Nanobody mutations against a Planctomycetia adenylyl-sulfate kinase

The nanobody covered a patch of the kinase where the chain's first residue and its C-terminal helix lay close to the end of an early helix and a neighboring loop. All structures were modeled, so every binding effect here is a prediction and not a measurement.

Target sequence: MLIAMAGLPGSGKSTLASRLAEALGGVVLSKDVVRAALFAPSVLDYSAAQDEIAMSAVYRAADYILRADPGRAVFLDGRTFSKPGQLDAPIALAASLNQPLQVIECACSDTLACARLEADHRAGTHPAGNRTPEMYAGVRAAAVPLTVPRLTLDTGALSLEDCVSRALAYLSRH

Starting nanobody: DVQLVESGGGLVQPGGSLRLSCAASESISSSAFLAWYRQGPGEQRELVAVIFASGLTDYADSVKGRFTISRDNAKNMVYLLMSNLRPEDTAVYYCNRGRRDPWGQGTQVTVSS

Backbone model:
């Protein structure tokens, strides 16, 4: 199973992805984790080029895992999928694997997203050190609505357990 | 591709019980979930029950409290225990990993007085 985790920074998609991978015996392929592993602090710049290198590694790993074990759940995390064409690569990957791409969109208020980003930054709990309100504003301004079939979860209104329950029901039916 | 073979169907009276079995050709221990589906005459195939890798389960509303899905990873087996069967449960039953595998022949369940 190939699952894209969509949503703006601070929407709770990484937390949900980890819980879903736990329930499904699957794996999370995180762009932010991969980027931090490939680029030491002295060369880490969060550029579009580094983003594409990290995502290329994520897609190659997903392809490898799902060719060896098509029944395993693989979550694509760390890209918002909020810009035009960002789903083209995972759609093409899913098609090459003869599998549907499943999409889970996490949404919340801008205020809650920014509060989560500031809390994570202070605690140092996220692998990407550039997750700030300023970065969020730029991503939010460039975001367009998704047009693909998806599950949308309001992570500000739903508990984490409710999000997990709804996502598991969605993934098993689609 | 895992091959899945269903068995354990038959003719049963209303209120009766059956246990369906699904044998997998390879390990299913890393599969995200396994599910039972059914197809009644002239109907589409519908999800009946799912068991996730964690052991969590979910059921169609029409079978909640009557059906139990389970798995034995060591034997590569999935089971559906059907209790308090109704005429509406009459269908061919299939197991699959969310349509990723070739469909088996299924096993016929007929509930008739």
């Amino acid at each position: 199973m190939l699952i894209a985790m969509a949503g703006l920074p601070g929407s709770g998609k990484s937390t949900l992805a980890s819980r879903l991978a736990e329930a499904l015996g699957g794996v999370v392929l995180s762009k932010d984790v991969v980027r931090a592993a490939l680029f030491a602090p002295s060369v880490l710049d969060y550029s579009a080029a580094q983003d594409e290198i990290a995502m290329s590694a994520v897609y190659r790993a997903a392809d490898y895992i799902l060719r060896a074990d098509p029944g395993r759940a693989v979550f694509l995390d760390g890209r918002t999928f909020s810009k035009p064409g960002q789903l083209d690569a995972p759609i093409a990957l899913a098609a090459s694997l003869n599998q549907p791409l499943q999409v889970i969109e996490c949404a919340c208020s801008d205020t809650l997203a920014c509060a989560r980003l500031e809390a994570d930054h202070r605690a140092g709990t996220h692998p990407a050190g550039n997750r700030t309100p300023e970065m969020y504003a730029g991503v939010r301004a460039a975001a367009v609505p998704l047009t693909v079939p998806r599950l949308t979860l309001d992570t500000g209104a739903l508990s984490l357990e409710d999000c997990v329950s709804r996502a598991l029901a969605y993934l098993s039916r689609h | 591709d895992v091959q899945l073979v269903e068995s354990g169907g038959g003719l049963v009276q209303p209120g009766g019980s059956l246990r369906l079995s699904c044998a997998a050709s390879e390990s299913i221990s890393s599969s995200a979930f396994l599910a039972w589906y059914r197809q009644g005459p002239g109907e589409q195939r519908e999800l009946v029950a799912v068991i996730f890798a964690s052991g969590l389960t979910d059921y169609a509303d029409s079978v909640k409290g009557r059906f139990t899905i389970s798995r034995d990873n060591a034997k590569n087996m999935v089971y559906l225990l059907m209790s308090n069967l109704r005429p509406e449960d009459t269908a061919v039953y299939y197991c699959n990993r969310g349509r990723r595998d070739p469909w088996g022949q299924g096993t016929q369940v007929t509930v008739s007085s």

Residues are numbered sequentially along each chain, with no antibody scheme. At the start, the binder's CDR2 lay against target Ala23 and Leu24, with Phe52 bridging to Leu168 and Ser172. CDR1 hydrogen-bonded to target Asp69 and Gly71, binder Phe33 and Arg100 met target Met1, and framework Leu47 rested on target Arg173. Each design was built on the template, meaning the best design up to that point.

The Ala32Thr and Ser54Ile variant was predicted to be a far worse binder than the template. Binder Ala32 had touched target Leu24 and made a backbone hydrogen bond with Gly71, while binder Ser54 had hydrogen-bonded to target Ala23. The variant could not be placed reliably. Both new side chains branch near the backbone and may have crowded these close approaches.

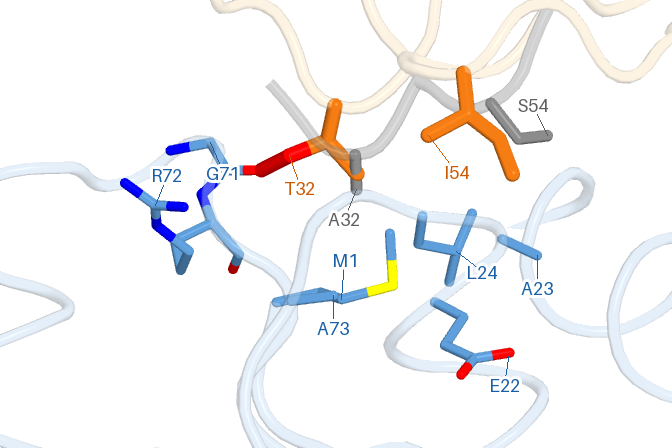
Ala32Thr and Ser54Ile near target Ala23, Leu24 and Gly71, with old side chains gray, new ones orange and target residues blue. The close-ups each come from a single predicted structure, whose polar contacts are dashed; the text follows the consensus of the predictions, so the two can differ.

Val50Leu with Ser54Gln sharply lowered predicted binding. Binder Val50 had rested on target Ser172, and Ser54 on target Ala23. Both replacements were larger, but without a dependable model of the complex, crowding remained a guess.

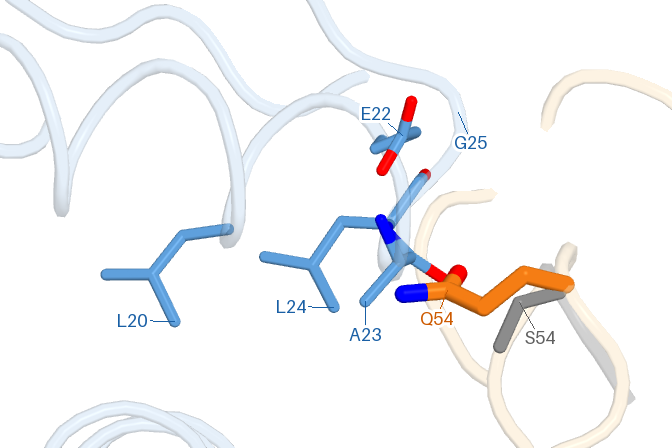
Ser54Gln, laid onto the earlier pose, near target Glu22, Ala23 and Leu24.

Predicted affinity for the Phe52Ala variant went down. The binder's ring had spanned target Leu24, Leu168 and Ser172, whereas alanine only grazed Ala23 and Leu24. New contacts elsewhere, including a salt bridge from binder Arg97 to target Asp69, did not compensate. The ring probably mattered because it buried nonpolar surface on both helices.

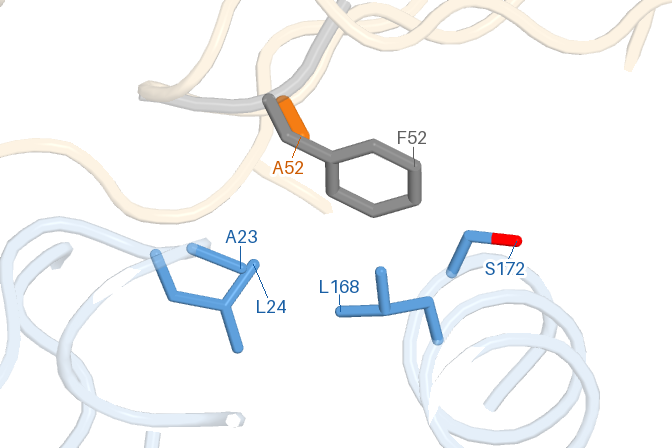
Phe52Ala with target Ala23, Leu24, Leu168 and Ser172.

In CDR3, the Arg99Pro variant was expected to bind less well than the template. Arginine had only brushed target Arg173, and proline sat more closely against Arg173 and His174. Neighboring contacts shifted, with binder Arg100 leaving target Met1 for Pro100. Proline restricts the backbone, so an altered loop shape may have outweighed the closer fit.

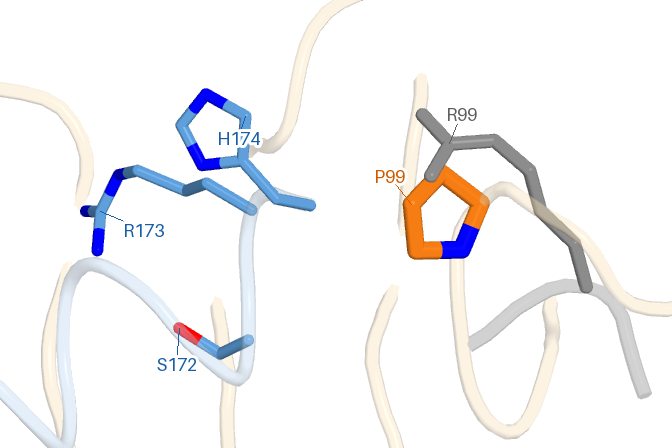
Arg99Pro with target Ser172, Arg173 and His174.

Arg97Lys reduced predicted binding. Arginine had lain at the fringe of target Asp69 and Gly71, and lysine settled against Gly71. Binder Arg100 traded its Met1 contact for a hydrogen bond to the target's Pro70 backbone. The charge was preserved, and the contacts did not clearly explain the decline.

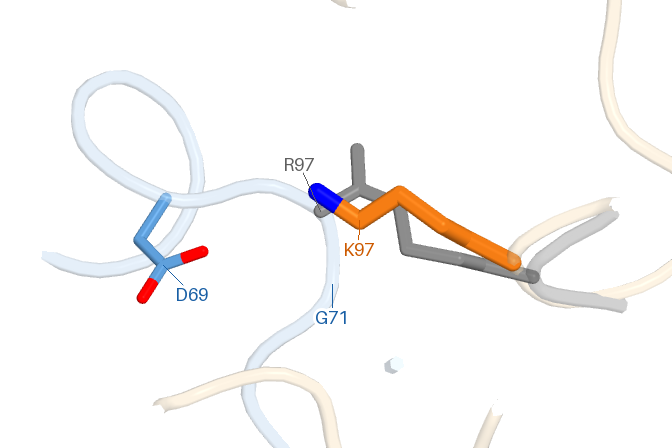
Arg97Lys with target Asp69 and Gly71.

Predicted affinity for the Arg100His variant stayed about the same. The side chain moved from target Met1 to target Gln99, while binder Ala32 picked up contact with Met1. This position apparently did not need a long, positively charged residue.

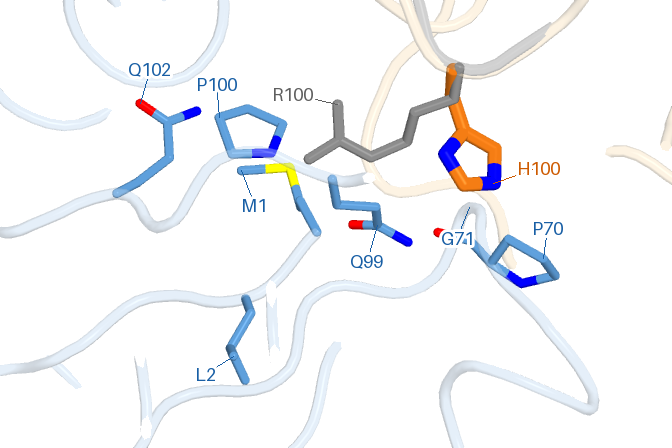
Arg100His with target Met1, Pro70, Gln99 and Pro100.

The variant carrying Ser54Ile alone was modeled as a far weaker binder than the template. Isoleucine kept the backbone hydrogen bond and the contact with target Ala23, but lacked the hydroxyl through which serine had also bonded to that residue's backbone. Either the missing bond or branched bulk against the helix end could have been responsible. This mutation was enough to produce a large drop without Ala32Thr.

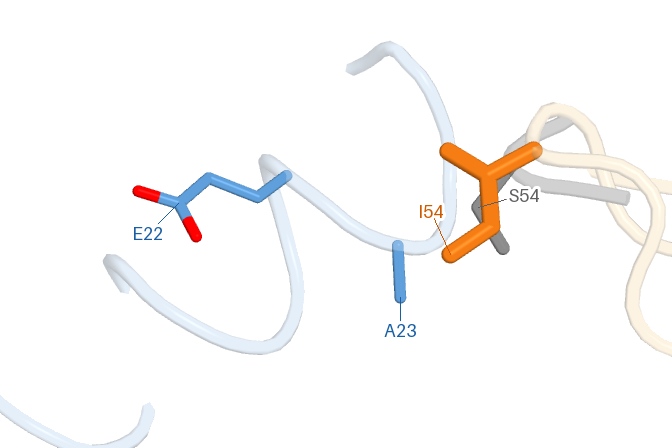
Ser54Ile with target Glu22 and Ala23.

Together, Ser30Gln and Ser31Leu lowered predicted binding. Binder Ser30 had hydrogen-bonded to target Asp69, but the longer glutamine merely skimmed that loop. Leucine, like Ser31 before it, stayed marginal to target Leu24 and Gly71, and binder Arg100 lost Met1. The broken hydrogen bond was a plausible cause, although the mutations were not separated.

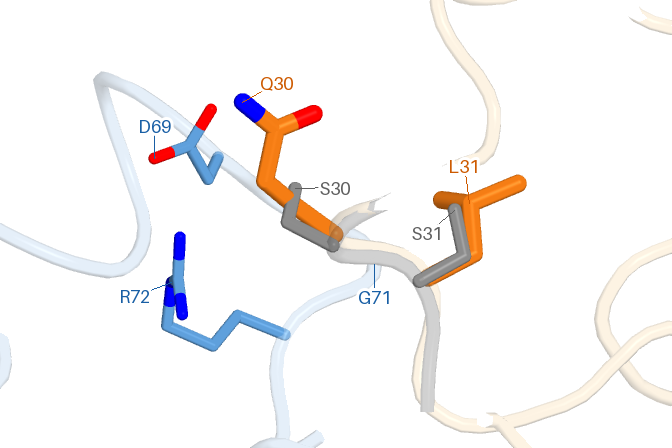
Ser30Gln and Ser31Leu with target Asp69, Gly71 and Arg72.

Predicted affinity for the Ala53Asn variant went up. Alanine had touched only target Leu24. Asparagine kept that contact, reached Gly25 and gained a backbone-to-backbone hydrogen bond with Ala23. Since that bond did not involve the amide side chain, the benefit may have come from how CDR2 sat against the helix end. This design became the template.

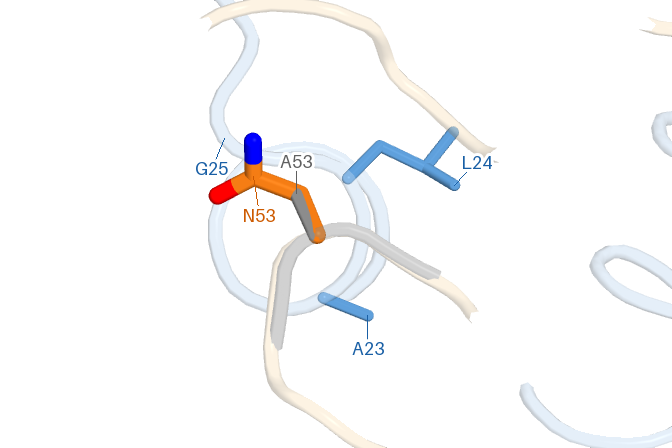
Ala53Asn with target Ala23, Leu24 and Gly25.

The Val50Gln and Asn53Trp variant was predicted to bind far less well than this template. Tryptophan retained asparagine's contacts, and glutamine replaced valine's nonpolar contact with a hydrogen bond to target Ser172. However, binder Phe52 lost Ser172, and target Arg173 lost both its contact with binder Leu47 and its salt bridge with binder Asp58. The losses clustered around position 50, suggesting that glutamine had pushed the C-terminal helix away.

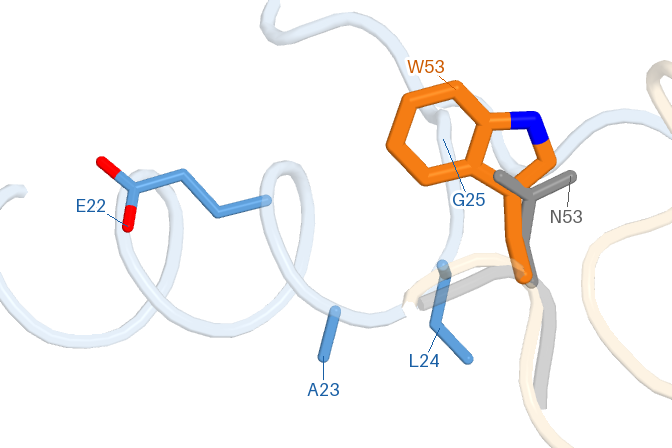
Asn53Trp with target Ala23, Leu24 and Gly25.

Ser54Ala raised predicted binding. Alanine kept the backbone hydrogen bond and contact with target Ala23 while giving up the hydroxyl's bond, and binder Arg100 lost a hydrogen bond to the target's His174 backbone. These changes did not explain the gain. They did suggest that the hydroxyl was dispensable, making bulk the likelier problem with isoleucine. Ala54 joined Asn53 in the template.

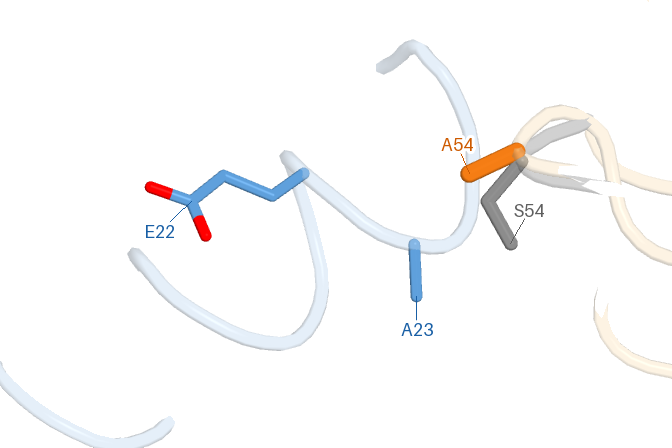
Ser54Ala with target Glu22 and Ala23.

Predicted affinity rose with the pair Gly98Asn and Arg100Gln. Binder Gly98 had made no consistent contact, whereas asparagine lay against target Met1 and hydrogen-bonded to the Gly71 backbone. Glutamine exchanged arginine's contact with Met1 for hydrogen bonds to the target's Met1 and Pro70 backbones, and touched target Gln99. Elsewhere, binder Phe33 reached target Leu171, Tyr37 bonded to the Ser172 backbone, and Arg97 closed on Gly71. Amides can both donate and accept hydrogen bonds, which probably suited this exposed backbone. Neither mutation could be credited alone, and both entered the template.

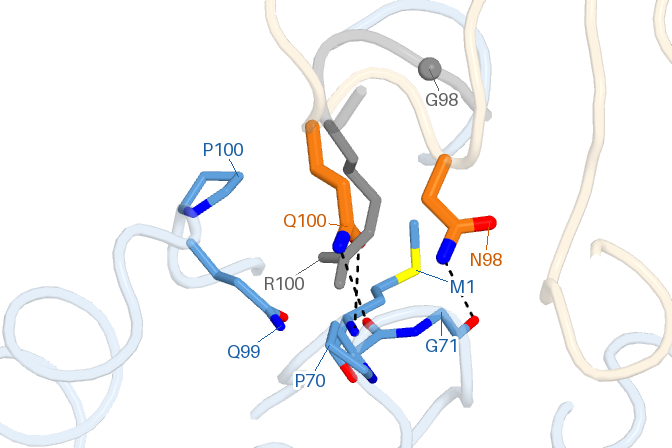
Gly98Asn and Arg100Gln with target Met1, Pro70, Gly71 and Gln99.

The Ala54Trp and Arg99Val variant was a far worse predicted binder than the template. The nanobody adopted a different pose. Its position 54 left target Ala23 for Tyr59, Arg60 and Asp63, and its position 99 left target Arg173 and His174 for Pro84, Gly85 and Gln86. Tryptophan may not have fitted the original site, though valine could also have contributed.

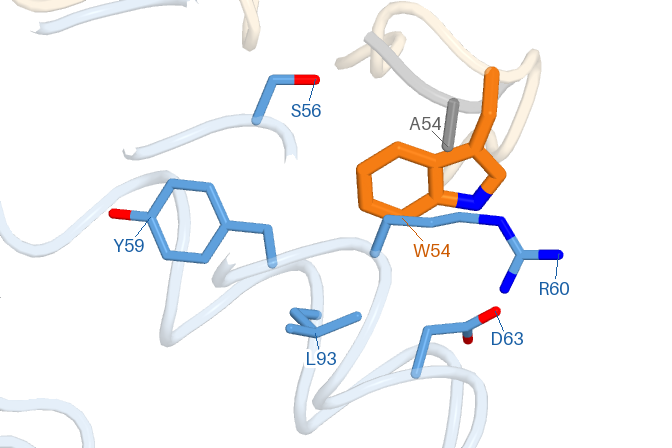
Ala54Trp, with the old binder laid onto the new pose, near target Tyr59, Arg60 and Asp63.

Combining Ser31Leu and Asn53Asp cut predicted binding steeply. Binder Ser31 had been peripheral, while Asn53 had hugged target Ala23 through Gly25. No trustworthy placement emerged for the variant. A negative charge could be unwelcome among the carbonyl oxygens at a helix's C-terminal end, but leucine's share was unknown.

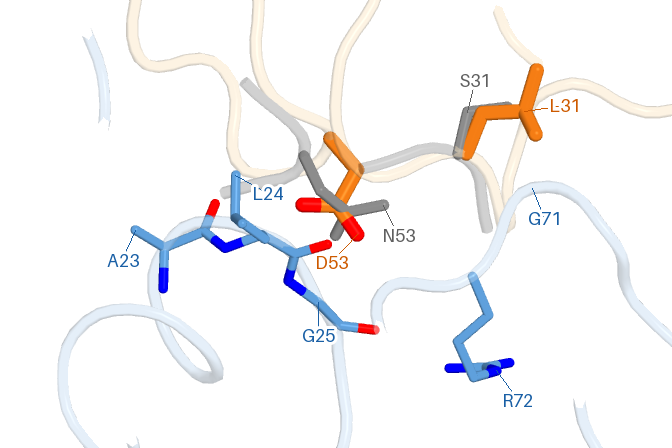
Ser31Leu and Asn53Asp, laid onto the earlier pose, near target Ala23, Leu24, Gly25 and Gly71.

Predicted affinity for the Ser31Arg and Arg99Leu variant fell a long way. Arg31 reached target Gly71, which serine had hardly met, and Leu99 kept the contacts with target Arg173 and His174. Yet binder Arg97 lost Gly71, and binder Gln100 lost its bond to the target's Met1 backbone. Arg31 may have competed with CDR3 for space, or Leu99 may have shifted that loop.

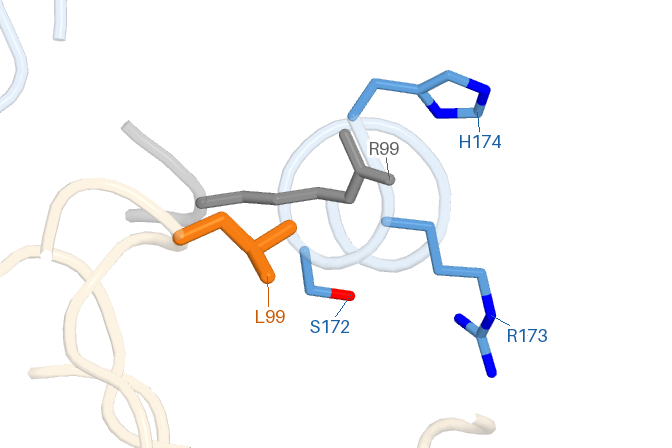
Arg99Leu with target Ser172, Arg173 and His174.

The variant with Asn53Trp alone was predicted to bind about as well as the template, which stayed unchanged. Tryptophan kept the backbone bond with target Ala23 and the contacts with Leu24 and Gly25, so this position seemed to have room for bulk. That pointed further toward Val50Gln as the cause of the earlier drop, although the templates differed.

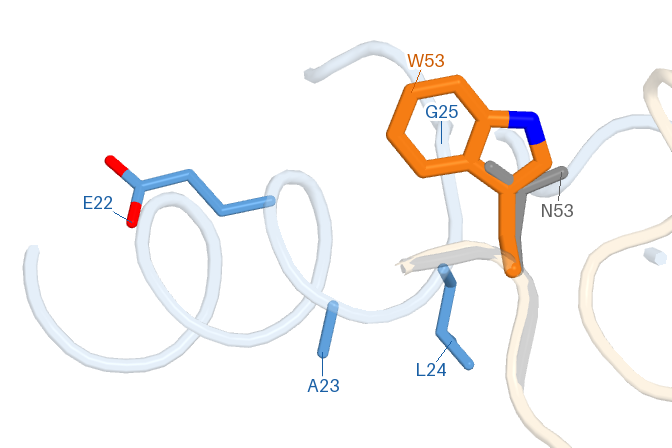
Asn53Trp with target Glu22, Ala23, Leu24 and Gly25.

The best design overall carried Ala53Asn, Ser54Ala, Gly98Asn and Arg100Gln. It was predicted to bind far better than the starting nanobody, and its interface was modeled with confidence.

Final nanobody: DVQLVESGGGLVQPGGSLRLSCAASESISSSAFLAWYRQGPGEQRELVAVIFNAGLTDYADSVKGRFTISRDNAKNMVYLLMSNLRPEDTAVYYCNRNRQDPWGQGTQVTVSS

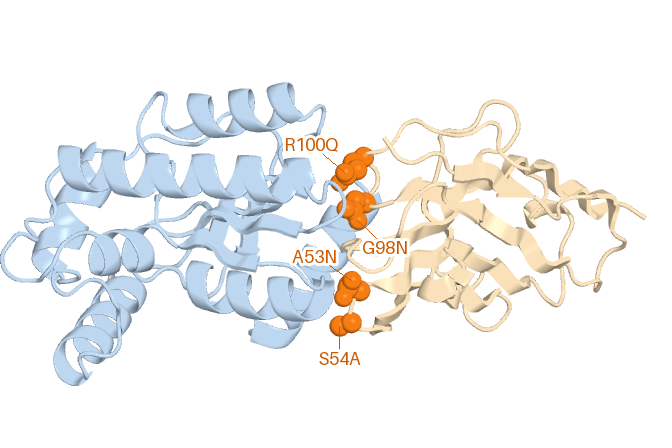
The final complex, with the target pale blue, the binder pale orange and side chains that differ from the start as orange spheres.

For this target, the predictions favored a binder with an aromatic ring at 52 spanning target Leu24, Leu168 and Ser172. Beside the target's Ala23, they favored a small residue at 54, preferably alanine, and asparagine or tryptophan at 53, with both positions bonding through their backbones. In CDR3, they favored the amide pair Asn98 and Gln100, facing the backbone of target Met1, Pro70 and Gly71, flanked by the original Arg97 and Arg99. The best model also kept binder Ser30 and Ala32 against the target's Asp69–Gly71 loop, and binder Phe33, Tyr37, Leu47, Val50 and Asp58 along the C-terminal helix. The predictions argued against bulk at 54, loss of the ring at 52, lysine at 97 and proline at 99. Larger residues at 30, 31, 32 and 50, aspartate at 53, and valine or leucine at 99 also looked risky, but were tested only alongside other mutations.